# Side-chain chemistry at an antibody interface with dihydrofolate reductase

This site on Francisella tularensis dihydrofolate reductase mixes basic side chains with exposed leucine, isoleucine and proline. An antibody Fv must therefore cover nonpolar surface while accommodating the charges beside it. All structures and effects on binding described here are computed, resting on a model's assessment of the interface, and none is measured.

Target sequence: DLKNLKKITENKYIVICRKTFESIGRPLPNRKNIILTRNKEYKQDKCLIINSNQDILNYAESKPHYEIFIIARAQIYKEYLKYADRVYIT

Starting Fv: VH: QVQLRESGPGLVKPSQTLSLTCTVSGDSKIDGDFFWNWIRQRPGRGLEWIGYIVVDSDPDYNPSLRSRIAISLETAKNQLSLRLSSVSAADTAIYYCARETIEFDEDDVVLIFDFWGQGTLVTVSS VL: DIQMTQSPSSLSASVGDRVTITCRASHNRYGSPNWYQQKPGKAPKLLIYATSNLQSGVPSRFSGSGSRTDFTLTISSLQPEDFAAYYCQQIVNFLDTFGQGTRLEIK

Numbering runs sequentially along each chain, without an antibody numbering scheme. Antibody residues are labelled heavy or light, and all others belong to the target. Each step is compared with the parent sequence, the best design up to that point.

## Around Arg26, Lys46 and Lys19

Step 1 combines heavy F35Q, heavy E100D and light D96W. Heavy Phe35 lies against Arg26 and Pro29, while heavy Glu100 and light Asp96 form salt bridges with Arg26. Predicted binding is sharply reduced. No reliable pose emerges, perhaps because the arginine's surroundings lose an aromatic ring and an acid while another acid is shortened.

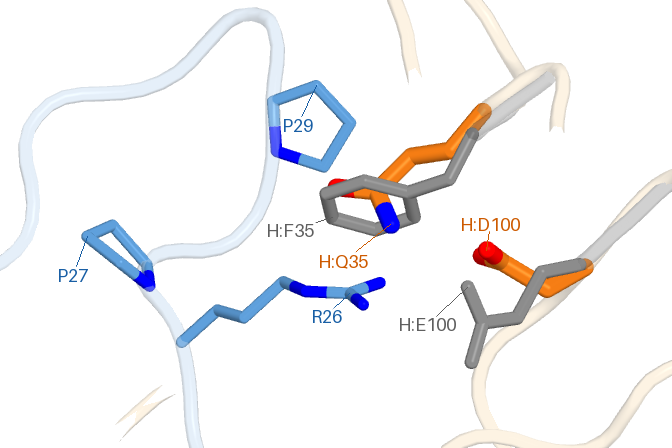
Heavy F35Q and E100D, overlaid on the parent pose near Arg26, Pro27 and Pro29, with old side chains gray, new ones orange and target residues blue. These views use one predicted model apiece and draw its polar contacts as dashes; the text counts only contacts that most of the models share.

Step 2 alters the same acids through heavy E100L and light D96E, and adds light Y30W at a tyrosine resting on Lys19. The modelled interaction gets weaker. The pose is uncertain, but leucine cannot pair with Arg26, and a longer light-chain acid may not compensate.

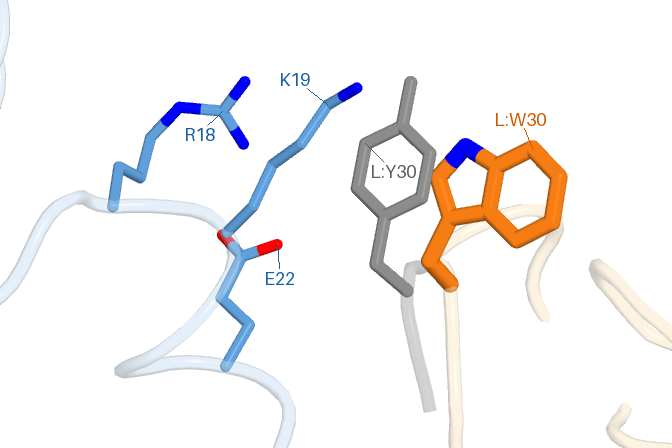
Light Y30W, overlaid on the parent pose near Arg18, Lys19 and Glu22.

Step 3 pairs heavy D60W with light F94A. Heavy Asp60 bridges to Lys46; light Phe94 contacts Arg26, Pro27, Asp45 and Lys46, and its backbone hydrogen-bonds to Gly25 and Arg26. The variant is expected to be a much weaker binder. It cannot be placed confidently, plausibly because both a charge pair and broad ring packing are removed.

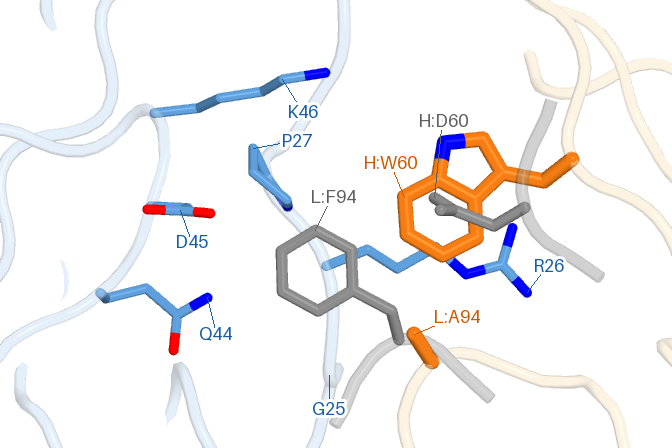
Light F94A and heavy D60W, with Gly25 to Pro27 and Gln44 to Lys46.

Step 4 introduces heavy N37S, at a position without steady target contact, plus heavy D60N and light Y30P, at the partners of Lys46 and Lys19. The combination is predicted to destabilize the complex severely. With no dependable pose, the lost charge and proline's constraint on the loop are only possible explanations.

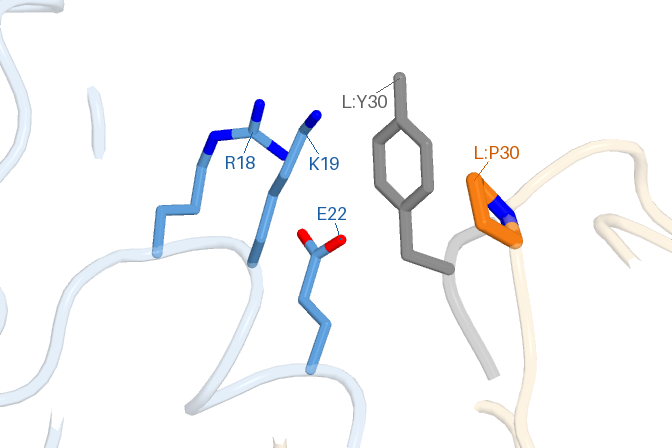
Light Y30P, overlaid on the parent pose near Arg18, Lys19 and Glu22.

Step 5 makes heavy L111W, where leucine meets Ile24 and Arg26, and light Y30D beside Lys19. Predicted binding is greatly reduced. The model finds no settled arrangement; tryptophan may crowd this space, although the aspartate could also contribute.

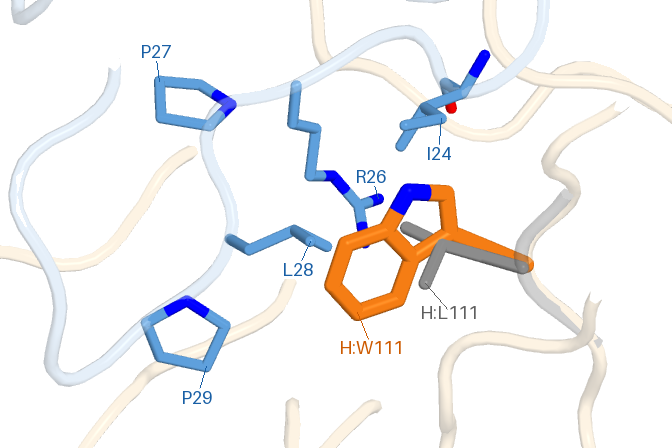
Heavy L111W, overlaid on the parent pose near Ile24 and Arg26 to Pro29.

## Heavy CDR3 and the light-chain loops

Step 6 applies heavy D105T and light G31A, at positions lacking steady target contact. The modelled interaction gets stronger, and both changes are carried forward. Heavy Thr105 only grazes Leu2, and light Ala31 grazes Ser23. Elsewhere, heavy Ile102, Phe104 and Leu111 gain packing on Pro29, Lys6 and Leu28, respectively, while some contacts lapse, including the Lys46 salt bridge. The benefit may come indirectly from loop positioning.

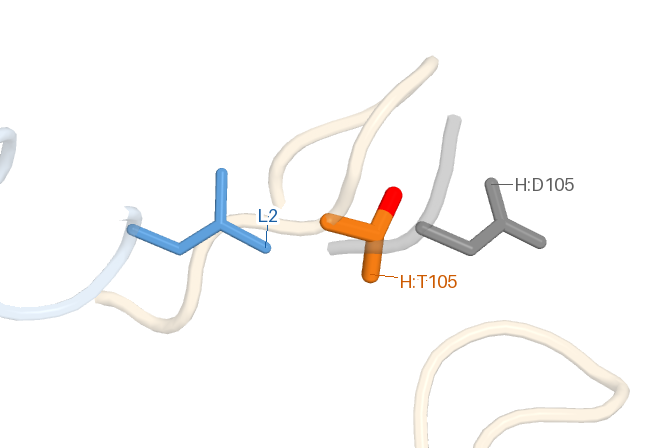
Heavy D105T beside Leu2.

Step 7 combines heavy I102F and light F94Y. Heavy Ile102 now touches Lys6, Leu28 and Pro29, and light Phe94 covers Arg26 and Pro27. Predicted binding is improved, so this variant becomes the parent sequence. Heavy Phe102 extends its packing to Arg31 and adds a backbone hydrogen bond to Lys6. Light Tyr94 keeps its backbone bonds and hydrogen-bonds to Gln44 and the Asp45 backbone. Salt bridges also appear from heavy Asp33 to Arg31 and heavy Glu103 to Lys6. Greater coverage and the added hydroxyl could both help.

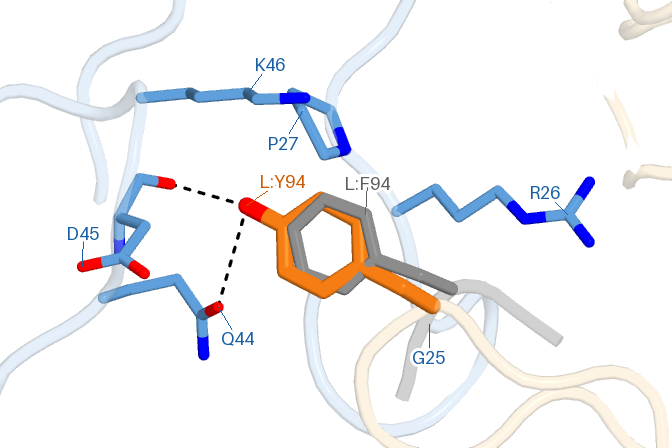
Light F94Y, with Gly25 to Pro27 and Gln44 to Lys46.

Step 8 makes heavy F104L, heavy D108L and light Y30D. Heavy Phe104 sits against Leu5, Lys6, Leu28 and Ile71, heavy Asp108 hydrogen-bonds to Thr20, and light Tyr30 touches Lys19 and Glu22. The set is predicted to impair binding substantially. Light Asp30 pairs with Lys19, but heavy Leu104 packs only on Leu2 and Leu5, heavy Leu108 merely brushes Ser23, and heavy Phe102 leaves Pro29 and Arg31. Losing the Thr20 bond may help displace heavy CDR3.

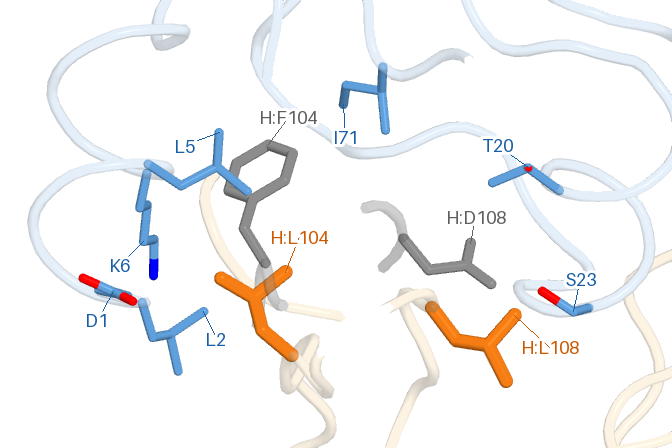
Heavy F104L and D108L, with Leu2, Leu5, Lys6, Thr20, Ser23 and Ile71.

Step 9 joins heavy G32S, whose backbone bonds to Asn30, with heavy F102Y and light Y94V, at the rings covering Pro29 and Pro27. A much weaker binder is expected. The pose is unresolved. Valine probably cannot reach Gln44 or replace the ring's packing, though either heavy-chain change may also matter.

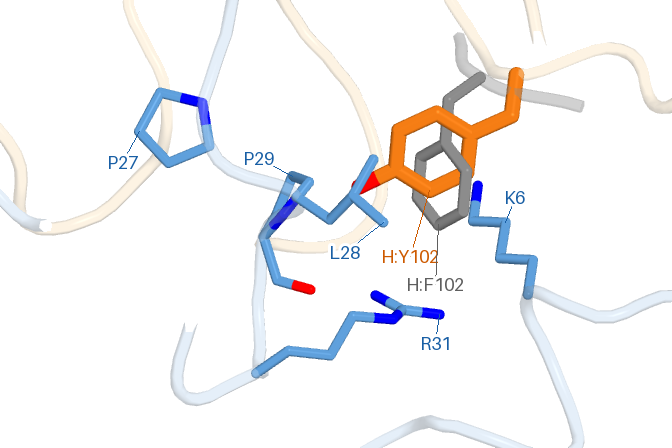
Heavy F102Y, with Lys6, Pro27 to Pro29 and Arg31.

Step 10 pairs heavy F104L, on the Leu5 and Ile71 patch, with light D96S, at a salt-bridge partner of Arg26. The modelled interaction gets far weaker. Light Ser96 scarcely reaches the arginine, heavy Leu104 packs on Leu2 and Leu5, and heavy Phe102 loses Pro29. The missing charge pair is a likely contributor, but the changes are not separated.

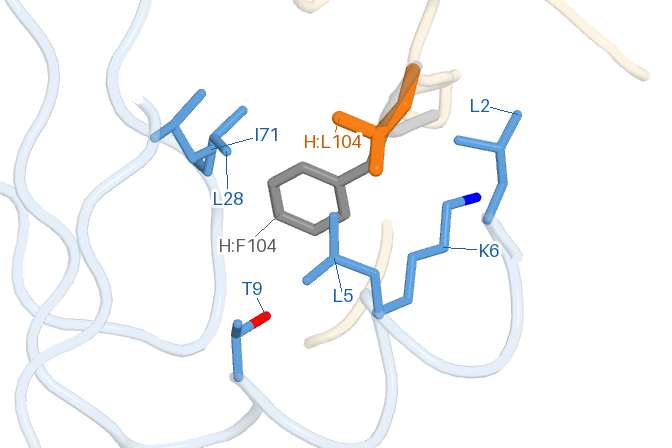
Heavy F104L, with Leu2, Leu5, Lys6, Thr9, Leu28 and Ile71.

## The Glu22 edge and the Lys6 face

Step 11 comprises heavy D107E, heavy L111I and light Y30N. Heavy Asp107 bonds to Arg73 through its backbone, heavy Leu111 contacts Ile24 and Arg26, and light Tyr30 touches Lys19 and Glu22. These changes are predicted to stabilize the complex and are all kept. Light Asn30 stays against Lys19 and hydrogen-bonds to Glu22, heavy Ile111 retains only Ile24, and heavy Glu107 has no steady contact. A neutral amide may suit this mixed-charge edge, although its effect is not isolated.

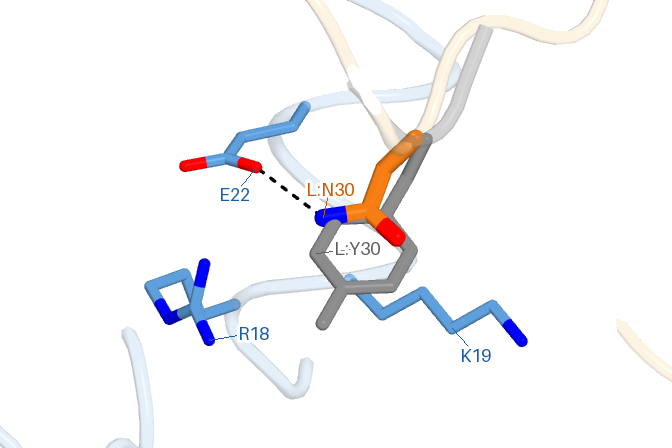
Light Y30N, with Arg18, Lys19 and Glu22.

Step 12 combines heavy F104L on the Leu5 patch, light S32L at a serine skimming Ser23, and light D96S opposite Arg26. Predicted binding is strongly reduced. Neither new light-chain residue holds a target contact, heavy Leu104 packs only on Leu5 and Lys6, and light Asn30 leaves Lys19. Removal of the Arg26 salt bridge is again a plausible cause.

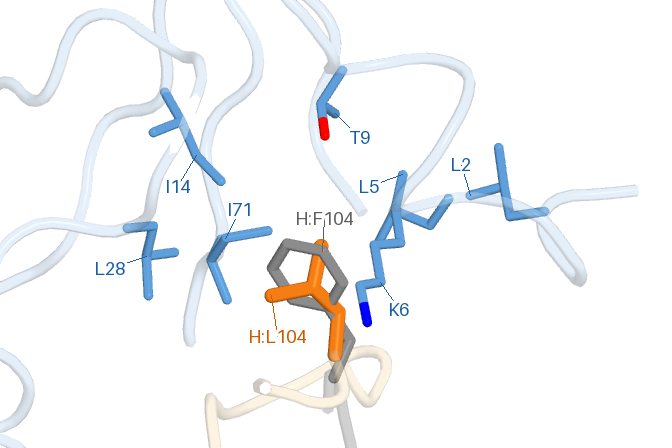
Heavy F104L, with Leu2, Leu5, Lys6, Thr9, Ile14, Leu28 and Ile71.

Step 13 makes heavy E100D, at the other acid paired with Arg26, and heavy F102S, at the ring spanning Lys6, Leu28, Pro29 and Arg31. Together they are predicted to impair binding severely. No trustworthy pose results. The shorter acid may reach poorly, and serine offers little nonpolar surface.

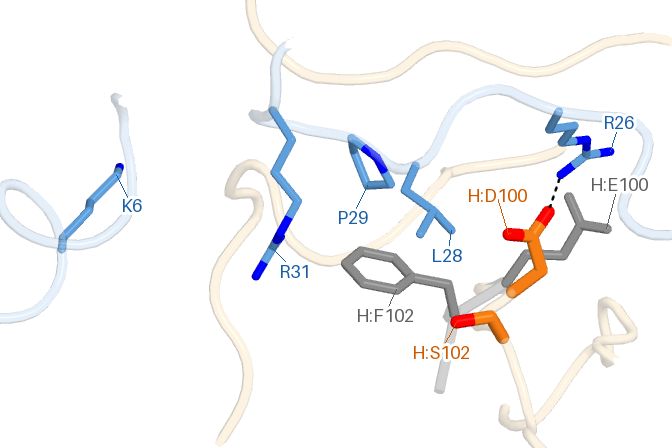
Heavy F102S and E100D, with Lys6, Arg26, Leu28, Pro29 and Arg31.

Step 14 pairs heavy D31N, which lacks steady target contact, with heavy F104L, at the ring touching Leu5, Lys6, Leu28 and Ile71. Predicted binding is essentially unchanged, and the parent sequence stays. Heavy Asn31 makes no steady contact either, while heavy Leu104 packs on Leu5, Thr9, Leu28 and Ile71 and forms a backbone bond with Leu5. Leucine can apparently fill this patch, suggesting that the losses in steps 8, 10 and 12 depend on the accompanying changes.

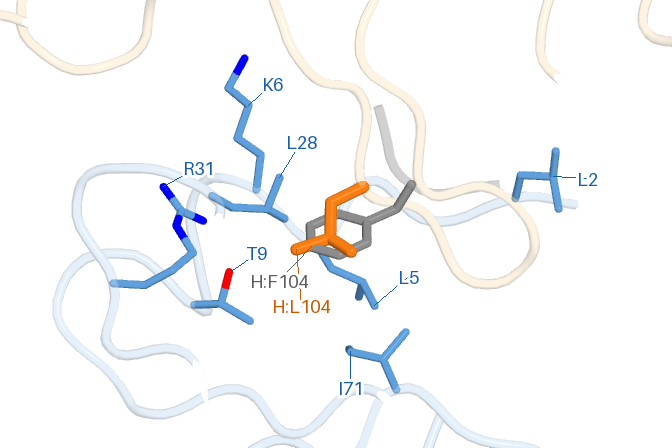
Heavy F104L, with Leu2, Leu5, Lys6, Thr9, Leu28, Arg31 and Ile71.

Step 15 introduces heavy Y52G, heavy V110I and light N30G. Heavy Tyr52 flanks Arg26, heavy Val110 grazes Ile24, and light Asn30 engages Lys19 and Glu22. The modelled interaction gets much weaker. Heavy Gly52 has no steady contact, light Gly30 only brushes Ser23, and heavy Ile110 remains marginal. Although heavy Asp60 gains a salt bridge to Arg26, it probably cannot offset the lost packing and Glu22 bond.

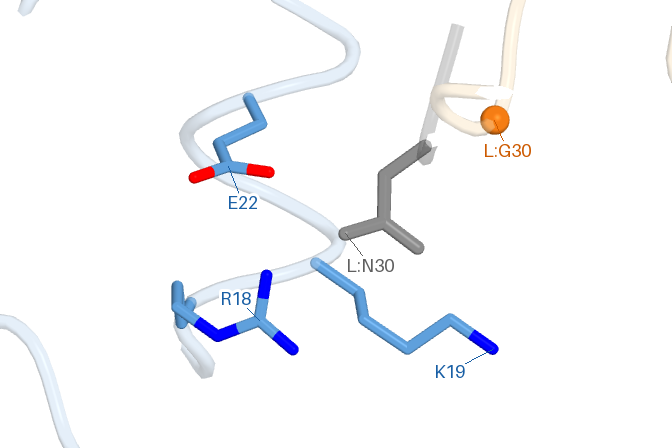
Light N30G, with Arg18, Lys19 and Glu22.

## The interface as a whole

The best design comes from step 11 and carries heavy I102F, D105T, D107E and L111I with light Y30N, G31A and F94Y. Its interface is modelled confidently, and it is expected to be a much stronger binder than the starting Fv.

Final Fv: VH: QVQLRESGPGLVKPSQTLSLTCTVSGDSKIDGDFFWNWIRQRPGRGLEWIGYIVVDSDPDYNPSLRSRIAISLETAKNQLSLRLSSVSAADTAIYYCARETFEFTEEDVVIIFDFWGQGTLVTVSS VL: DIQMTQSPSSLSASVGDRVTITCRASHNRNASPNWYQQKPGKAPKLLIYATSNLQSGVPSRFSGSGSRTDFTLTISSLQPEDFAAYYCQQIVNYLDTFGQGTRLEIK

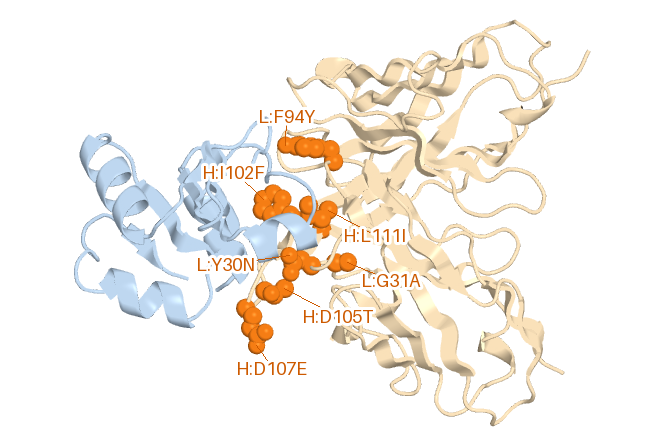
The final complex, with the target pale blue, the antibody pale orange and side chains that differ from the start as orange spheres.

The predictions favor surrounding Arg26 with acids, heavy Glu100 and light Asp96, and with rings, heavy Phe35, heavy Tyr52 and light Tyr94. That last tyrosine also supplies hydrogen bonds to Gly25, Gln44 and Asp45. Along the hydrophobic face, they favor phenylalanine at heavy 102 over Leu28 and Pro29, phenylalanine or leucine at heavy 104 against Leu5 and Ile71, and a moderate aliphatic side chain at heavy 111 against Ile24.

At the margins, the favored design places light Asn30 between Lys19 and Glu22, and heavy Asp33, Asp60, Glu103 and Asp108 opposite Arg31, Lys46, Lys6 and Arg73, respectively. Because the changes come in groups, these preferences are inferences. They argue against neutralizing or shortening the acids at Arg26, replacing the rings at heavy 52, heavy 102 or light 94 with small residues, and placing tryptophan at heavy 111.